# Nanobody design against ribosome-binding factor A

The target is ribosome-binding factor A from the Parcubacteria group: MTYQRYQRVSSLILAELNRILLKQLEFPAALVTMTSVEVQKDLDFAVVKVSVIPDSKEAEALKILRANRRQLQHLLLKKLNIKPMPEIRFEIDKGLAKAAEVEKVFIDIEKKEDAG

The starting nanobody, numbered sequentially rather than by an antibody scheme: EVQLVESGGGVVQPGGSLRLSCAASGFTSRYSVMYWYRQAAGIERELIASITTRGITYYVDSVKGRFTISRDNSENTMYLQMNSLRAEDTGLYYCAKREFYPRSSSSNLFAFLYWGQGTLVTVSS

All structures and binding effects here are computed predictions that only experiments could confirm.

## The CDR3 loop

Phe110Asn, in CDR3, ranks lower than the starting design. Phe110 rests against the target's Leu21, Leu22 and Val32, a hydrophobic patch shared by a helix and a strand, whereas the mutant has no reliable modelled pose. A small polar amide is probably a poor substitute for the ring on this surface.

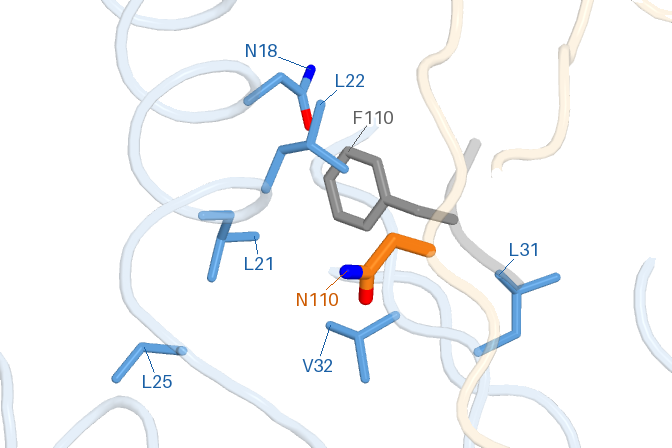
Phe110Asn near target Leu21, Leu22 and Val32, with the old side chain gray, the new one orange and target residues blue. The close-ups each come from a single predicted structure, whose polar contacts are dashed; the text follows the consensus of the predictions, so the two can differ.

Pro102Asn, also in CDR3, is predicted to be tolerated. Neither residue keeps a steady contact with the target, and the loop apparently does not depend on proline's rigidity here. With no gain, the starting design remains the current lead.

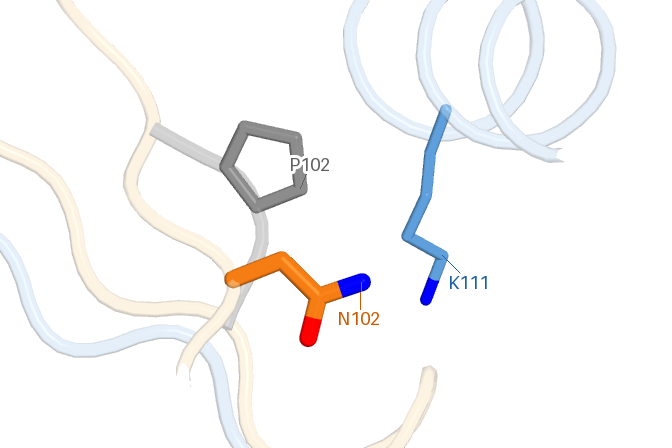
Pro102Asn, shown with target Lys111.

With Pro102Asp, computed binding goes down. There is no steady proline contact to lose, yet the mutant cannot be placed on the target with confidence. Since the similarly sized asparagine is tolerated, the negative charge is the likely cause, though the contacts do not show why.

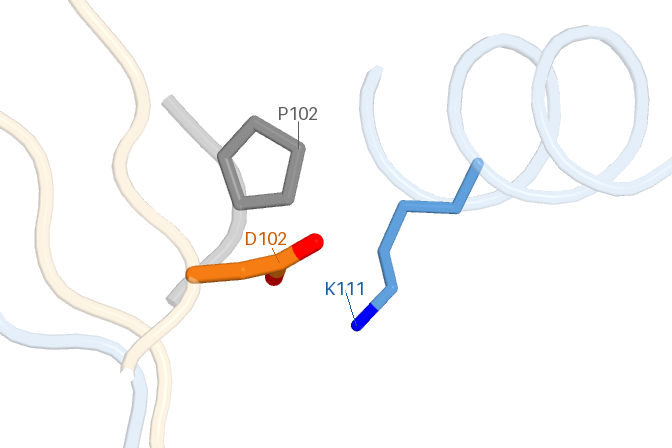
Pro102Asp, shown with target Lys111.

## Residues facing the target's C-terminal region

Tyr31His/Thr52Tyr/Arg98Trp, one replacement in each CDR, is predicted to be damaging. In the current lead, Tyr31 lies against target Glu110 and hydrogen-bonds to target Asp114, Thr52 touches target Phe106, and Arg98 forms a salt bridge with target Glu103. The mutant yields no dependable pose. Lost polar pairing or added bulk could be responsible, but no single replacement can be blamed.

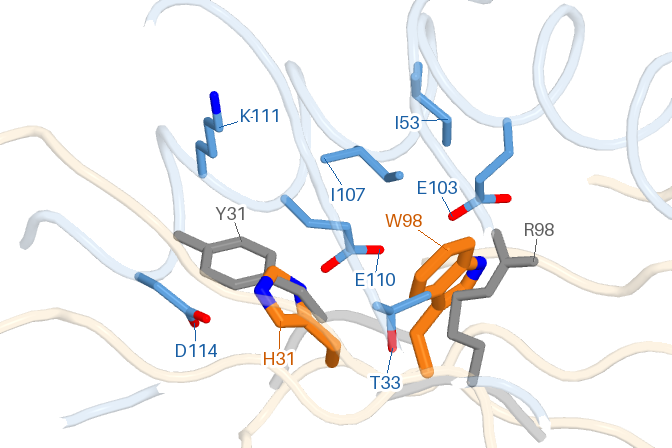
Arg98Trp and Tyr31His, with target residues including Glu103, Glu110 and Asp114.

Arg54Leu, in CDR2, ranks lower, so the starting design is kept. Arg54 makes a salt bridge with target Glu113, which uncharged leucine cannot do. Losing that attraction may be why the mutant's placement is uncertain.

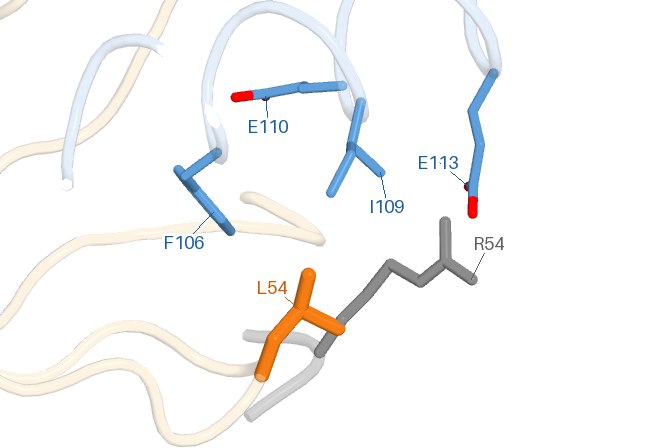
Arg54Leu near target Phe106, Ile109, Glu110 and Glu113.

## CDR3 along the target's loop and strand

Computed binding goes up with Asn108Ser, and this mutant becomes the current lead. Asn108 hydrogen-bonds to the backbone of target Ala29, while the shorter serine bonds to the backbone of Phe27 in the same target loop. Next door, binder Leu109 leaves target Lys111, gaining a backbone hydrogen bond with target Ala30 and contact with target Leu31. Binder Tyr35 also reaches target Leu96, although Ser105 loses a hydrogen bond to target Glu26. The smaller residue seems to let CDR3 settle alongside the target's strand.

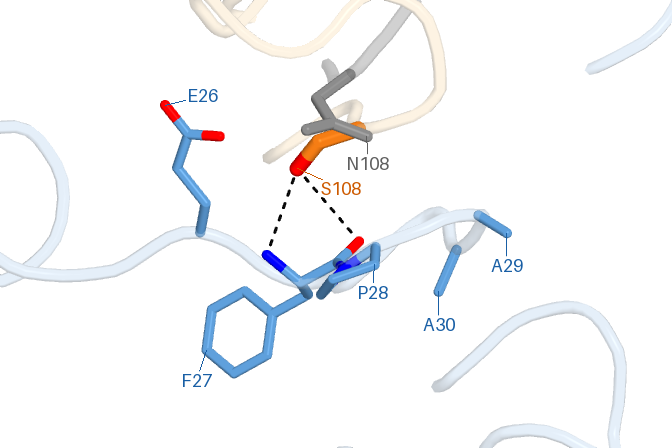
Asn108Ser beside the target segment from Glu26 to Ala30.

Arg103Leu, made on this new background, is predicted to be damaging and is dropped. Arg103 hydrogen-bonds to the backbone of target Leu22 and Leu25 and lies against target Leu22 and Glu26; with leucine, no trustworthy pose emerges. Arginine suits the exposed carbonyls typical of a helix end, to which a leucine side chain can donate no hydrogen bonds.

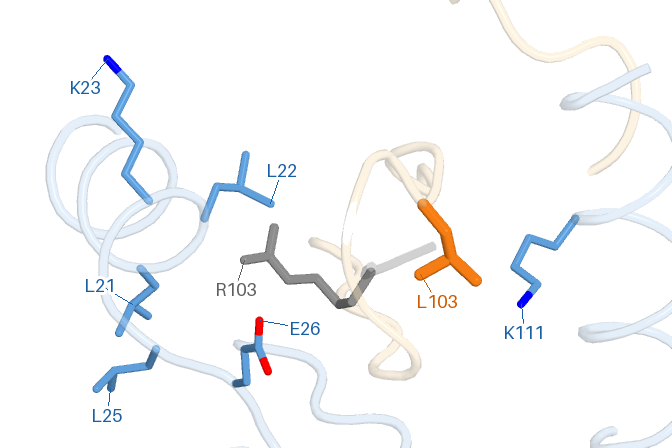
Arg103Leu, with target residues including Leu22, Leu25 and Glu26.

Ser107Thr/Ala111Gly/Phe112Ile ranks higher, and all three replacements join Ser108 in the current lead. Thr107 keeps serine's backbone pairing with target Ala29 and Ala30. Gly111 retains the backbone bond to target Val32 but gives up alanine's contacts with target Thr33 and Met34. Ile112 still touches target Asn18, though no longer Met34. Elsewhere, the backbone of binder Ser104 gains a hydrogen bond to target Glu26, and Phe110 trades target Phe27 for Asn18. Reduced bulk may ease the fit, but this mutant alone cannot assign the credit.

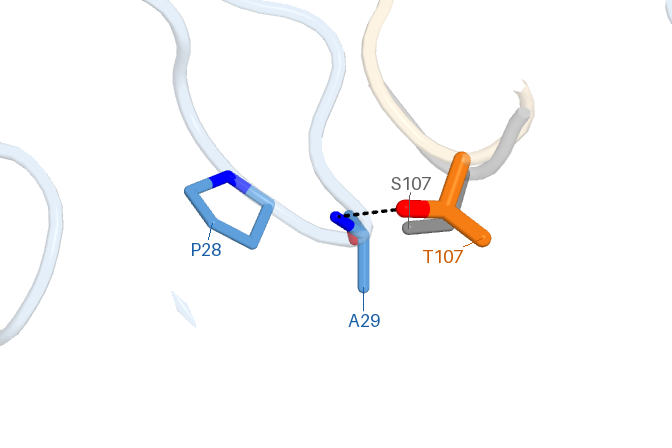
Ser107Thr beside target Pro28 and Ala29.

With Thr107Tyr/Leu109Met/Gly111Trp, computed binding goes down sharply. In the current lead, the backbone at these positions pairs with target Ala29, Ala30 and Val32, and Leu109 leans on target Leu31. The mutant finds no convincing pose. Large rings plausibly hold the backbones apart, although the replacements are not tested separately.

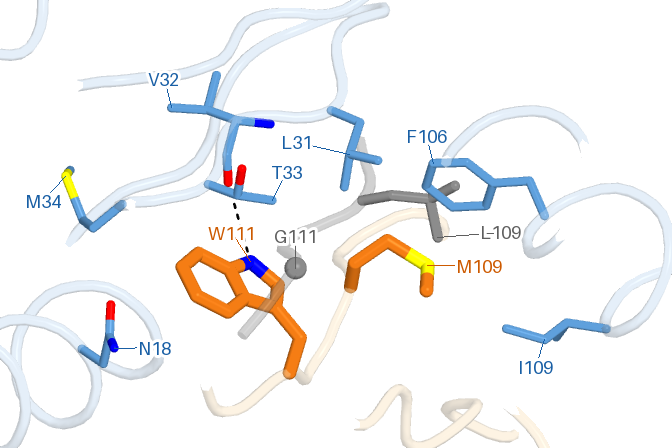
Gly111Trp and Leu109Met, with target residues including Leu31, Val32, Thr33 and Met34.

Ile112Phe, which restores the starting residue, ranks far lower. The ring keeps the contact with target Asn18 and adds target Leu22, and binder Phe110 regains target Phe27. However, binder Tyr31 and Val33 lose their contacts with target Glu110 and Glu103, respectively, and Arg98 loses a hydrogen bond to target Thr33. Isoleucine therefore matters in this background, perhaps because the larger ring changes how the rest of the nanobody sits.

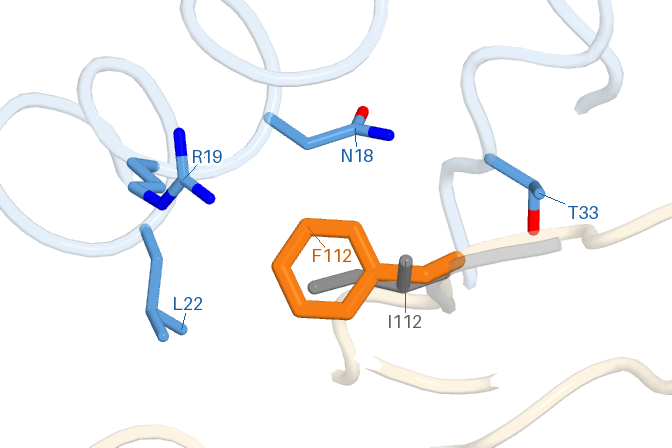
Ile112Phe near target Asn18, Arg19, Leu22 and Thr33.

Ser105Lys is predicted to be strongly damaging. The backbone of Ser105 hydrogen-bonds to target Glu26, whereas lysine makes no lasting contact. Binder Thr107 also loses its packing against target Ala29, as does Tyr58 against target Ala99. A positive charge near a glutamate might look attractive, but the long side chain seems to disturb the loop instead.

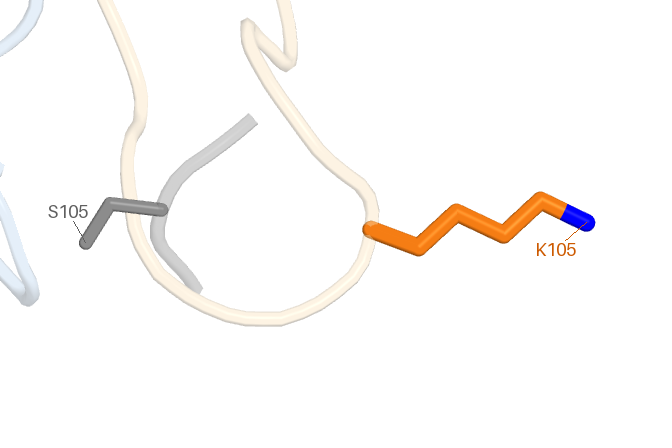
Ser105Lys, with the old binder laid onto the new pose and no target residue close enough to draw.

## CDR1 and CDR3 across the interface

Tyr35Asn/Arg103Tyr/Ser108Asp leaves computed binding about level and is not carried forward. In CDR1, Tyr35 contacts target Leu96 and hydrogen-bonds to target Glu103, which Asn35 only grazes. Tyr103 exchanges arginine's hydrogen bonds for broader contact with target Leu22, Leu25, Glu26 and Phe27. Asp108 loses serine's bond to target Phe27 and puts a negative charge near target Glu26, to which binder Ser104 no longer bonds. Meanwhile, binder Tyr37 gains target Leu96 and Ala99, and Tyr58 moves from target Ala99 to Val102. New aromatic packing may offset the polar losses.

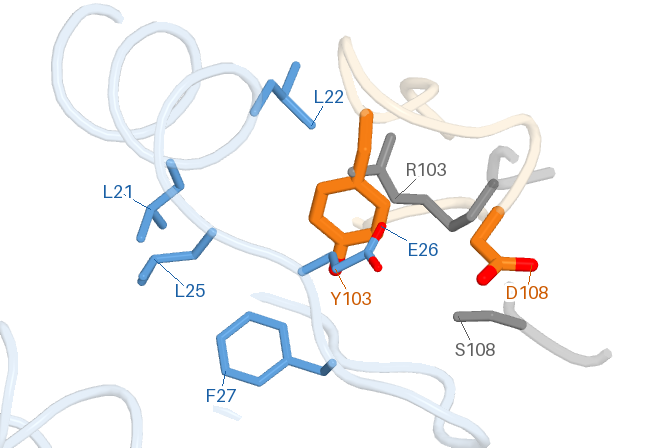
Arg103Tyr and Ser108Asp near target Leu22, Leu25, Glu26 and Phe27, with the old binder laid onto the new pose.

Arg103Leu, now tried with Thr107, Gly111 and Ile112 in place, again ranks lower. This time leucine is modelled against target Leu22 and Glu26, but the hydrogen bonds to the target backbone are gone. That much packing appears insufficient. Tyrosine's wider surface may compensate better, though it is seen only alongside other replacements.

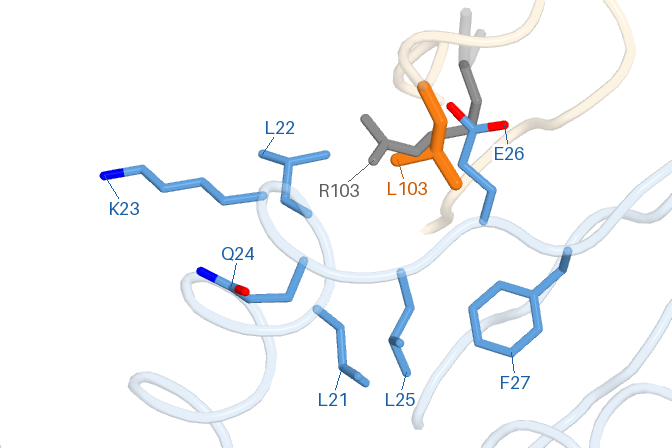
Arg103Leu beside the target segment from Leu21 to Phe27.

Computed binding goes down steeply with Gly111Ser, so glycine stays. Serine keeps the backbone bond to target Val32 and adds a hydrogen bond to target Thr33, while binder Arg103 and Ser108 gain contacts with target Glu26. Against that, Arg98 loses its salt bridge with target Glu103, Arg103 its packing against target Leu22, and Ser104 its backbone bond to target Glu26. Accommodating the hydroxyl probably costs more across the interface than it gains locally.

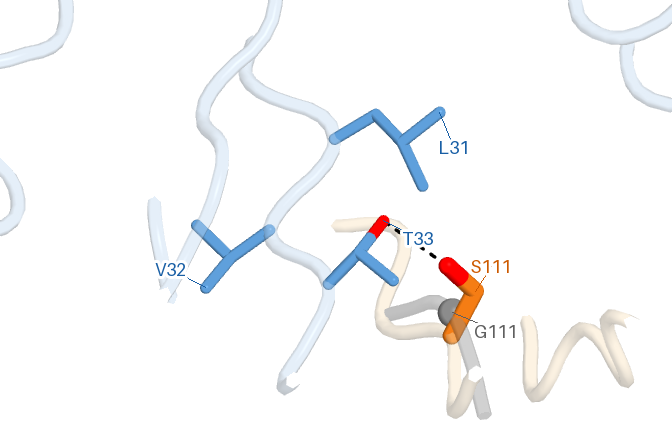
Gly111Ser beside target Leu31, Val32 and Thr33.

Phe100Ile, in CDR3, is predicted to be advantageous and is kept. Phe100 touches target Ile107, whereas the smaller, branched isoleucine sits against Leu31 on the target's strand. The pose shifts: binder Tyr31 leaves target Glu110, and target Glu103 loses its contact with binder Val33 and its hydrogen bond with Tyr35. A closer hydrophobic fit at the strand may outweigh these losses, though the shift makes the cause hard to localize.

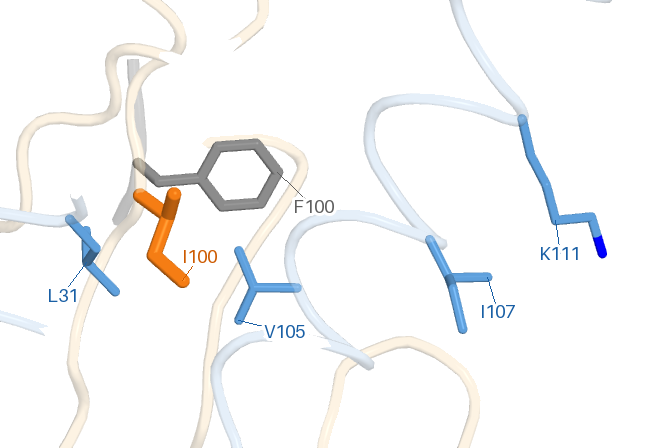
Phe100Ile near target Leu31, Val105, Ile107 and Lys111.

## The whole interface

The best design carries Phe100Ile/Ser107Thr/Asn108Ser/Ala111Gly/Phe112Ile. It ranks far higher than the start, and its interface is predicted with confidence.

Its sequence: EVQLVESGGGVVQPGGSLRLSCAASGFTSRYSVMYWYRQAAGIERELIASITTRGITYYVDSVKGRFTISRDNSENTMYLQMNSLRAEDTGLYYCAKREIYPRSSSTSLFGILYWGQGTLVTVSS

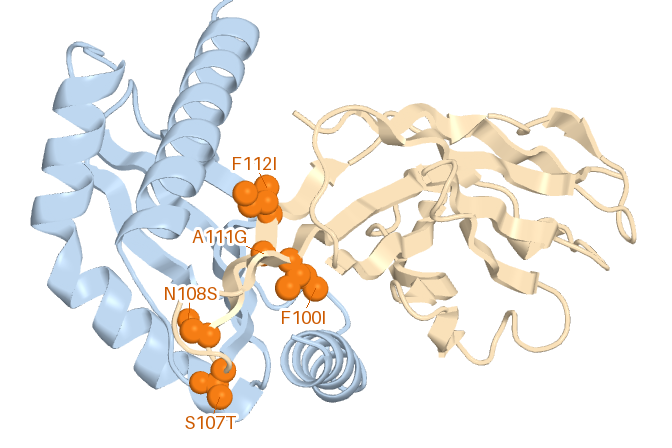
The final complex, with the target pale blue, the binder pale orange and side chains that differ from the start as orange spheres.

The predictions favor a binder whose CDR3 pairs backbone to backbone with target Ala29, Ala30 and Val32, here through Thr107, Leu109 and Gly111. Around that pairing they favor small residues: serine at 105 and 108, facing target Glu26 and Phe27, and glycine at 111. Hydrophobic size depends on the position, with a ring at 110 covering target Leu21 and Leu22, but isoleucine preferred to phenylalanine at 100 and 112. Arginine at 103 supplies hydrogen bonds to the target backbone where the helix ends.

CDR1 and CDR2 lie against the target's C-terminal helix, where the preferences are less certain because partners change with the pose. Binder Arg54, for example, begins paired with target Glu113 and ends beside target Asp108 and the like-charged Lys111.

In the binder, the predictions argue against aspartate at 102, leucine at 103, lysine at 105, asparagine at 110, serine at 111 and, at least in the starting pose, leucine at 54. They also disfavor the combined bulky replacements along the paired backbone, and local contacts gained at the expense of the wider interface.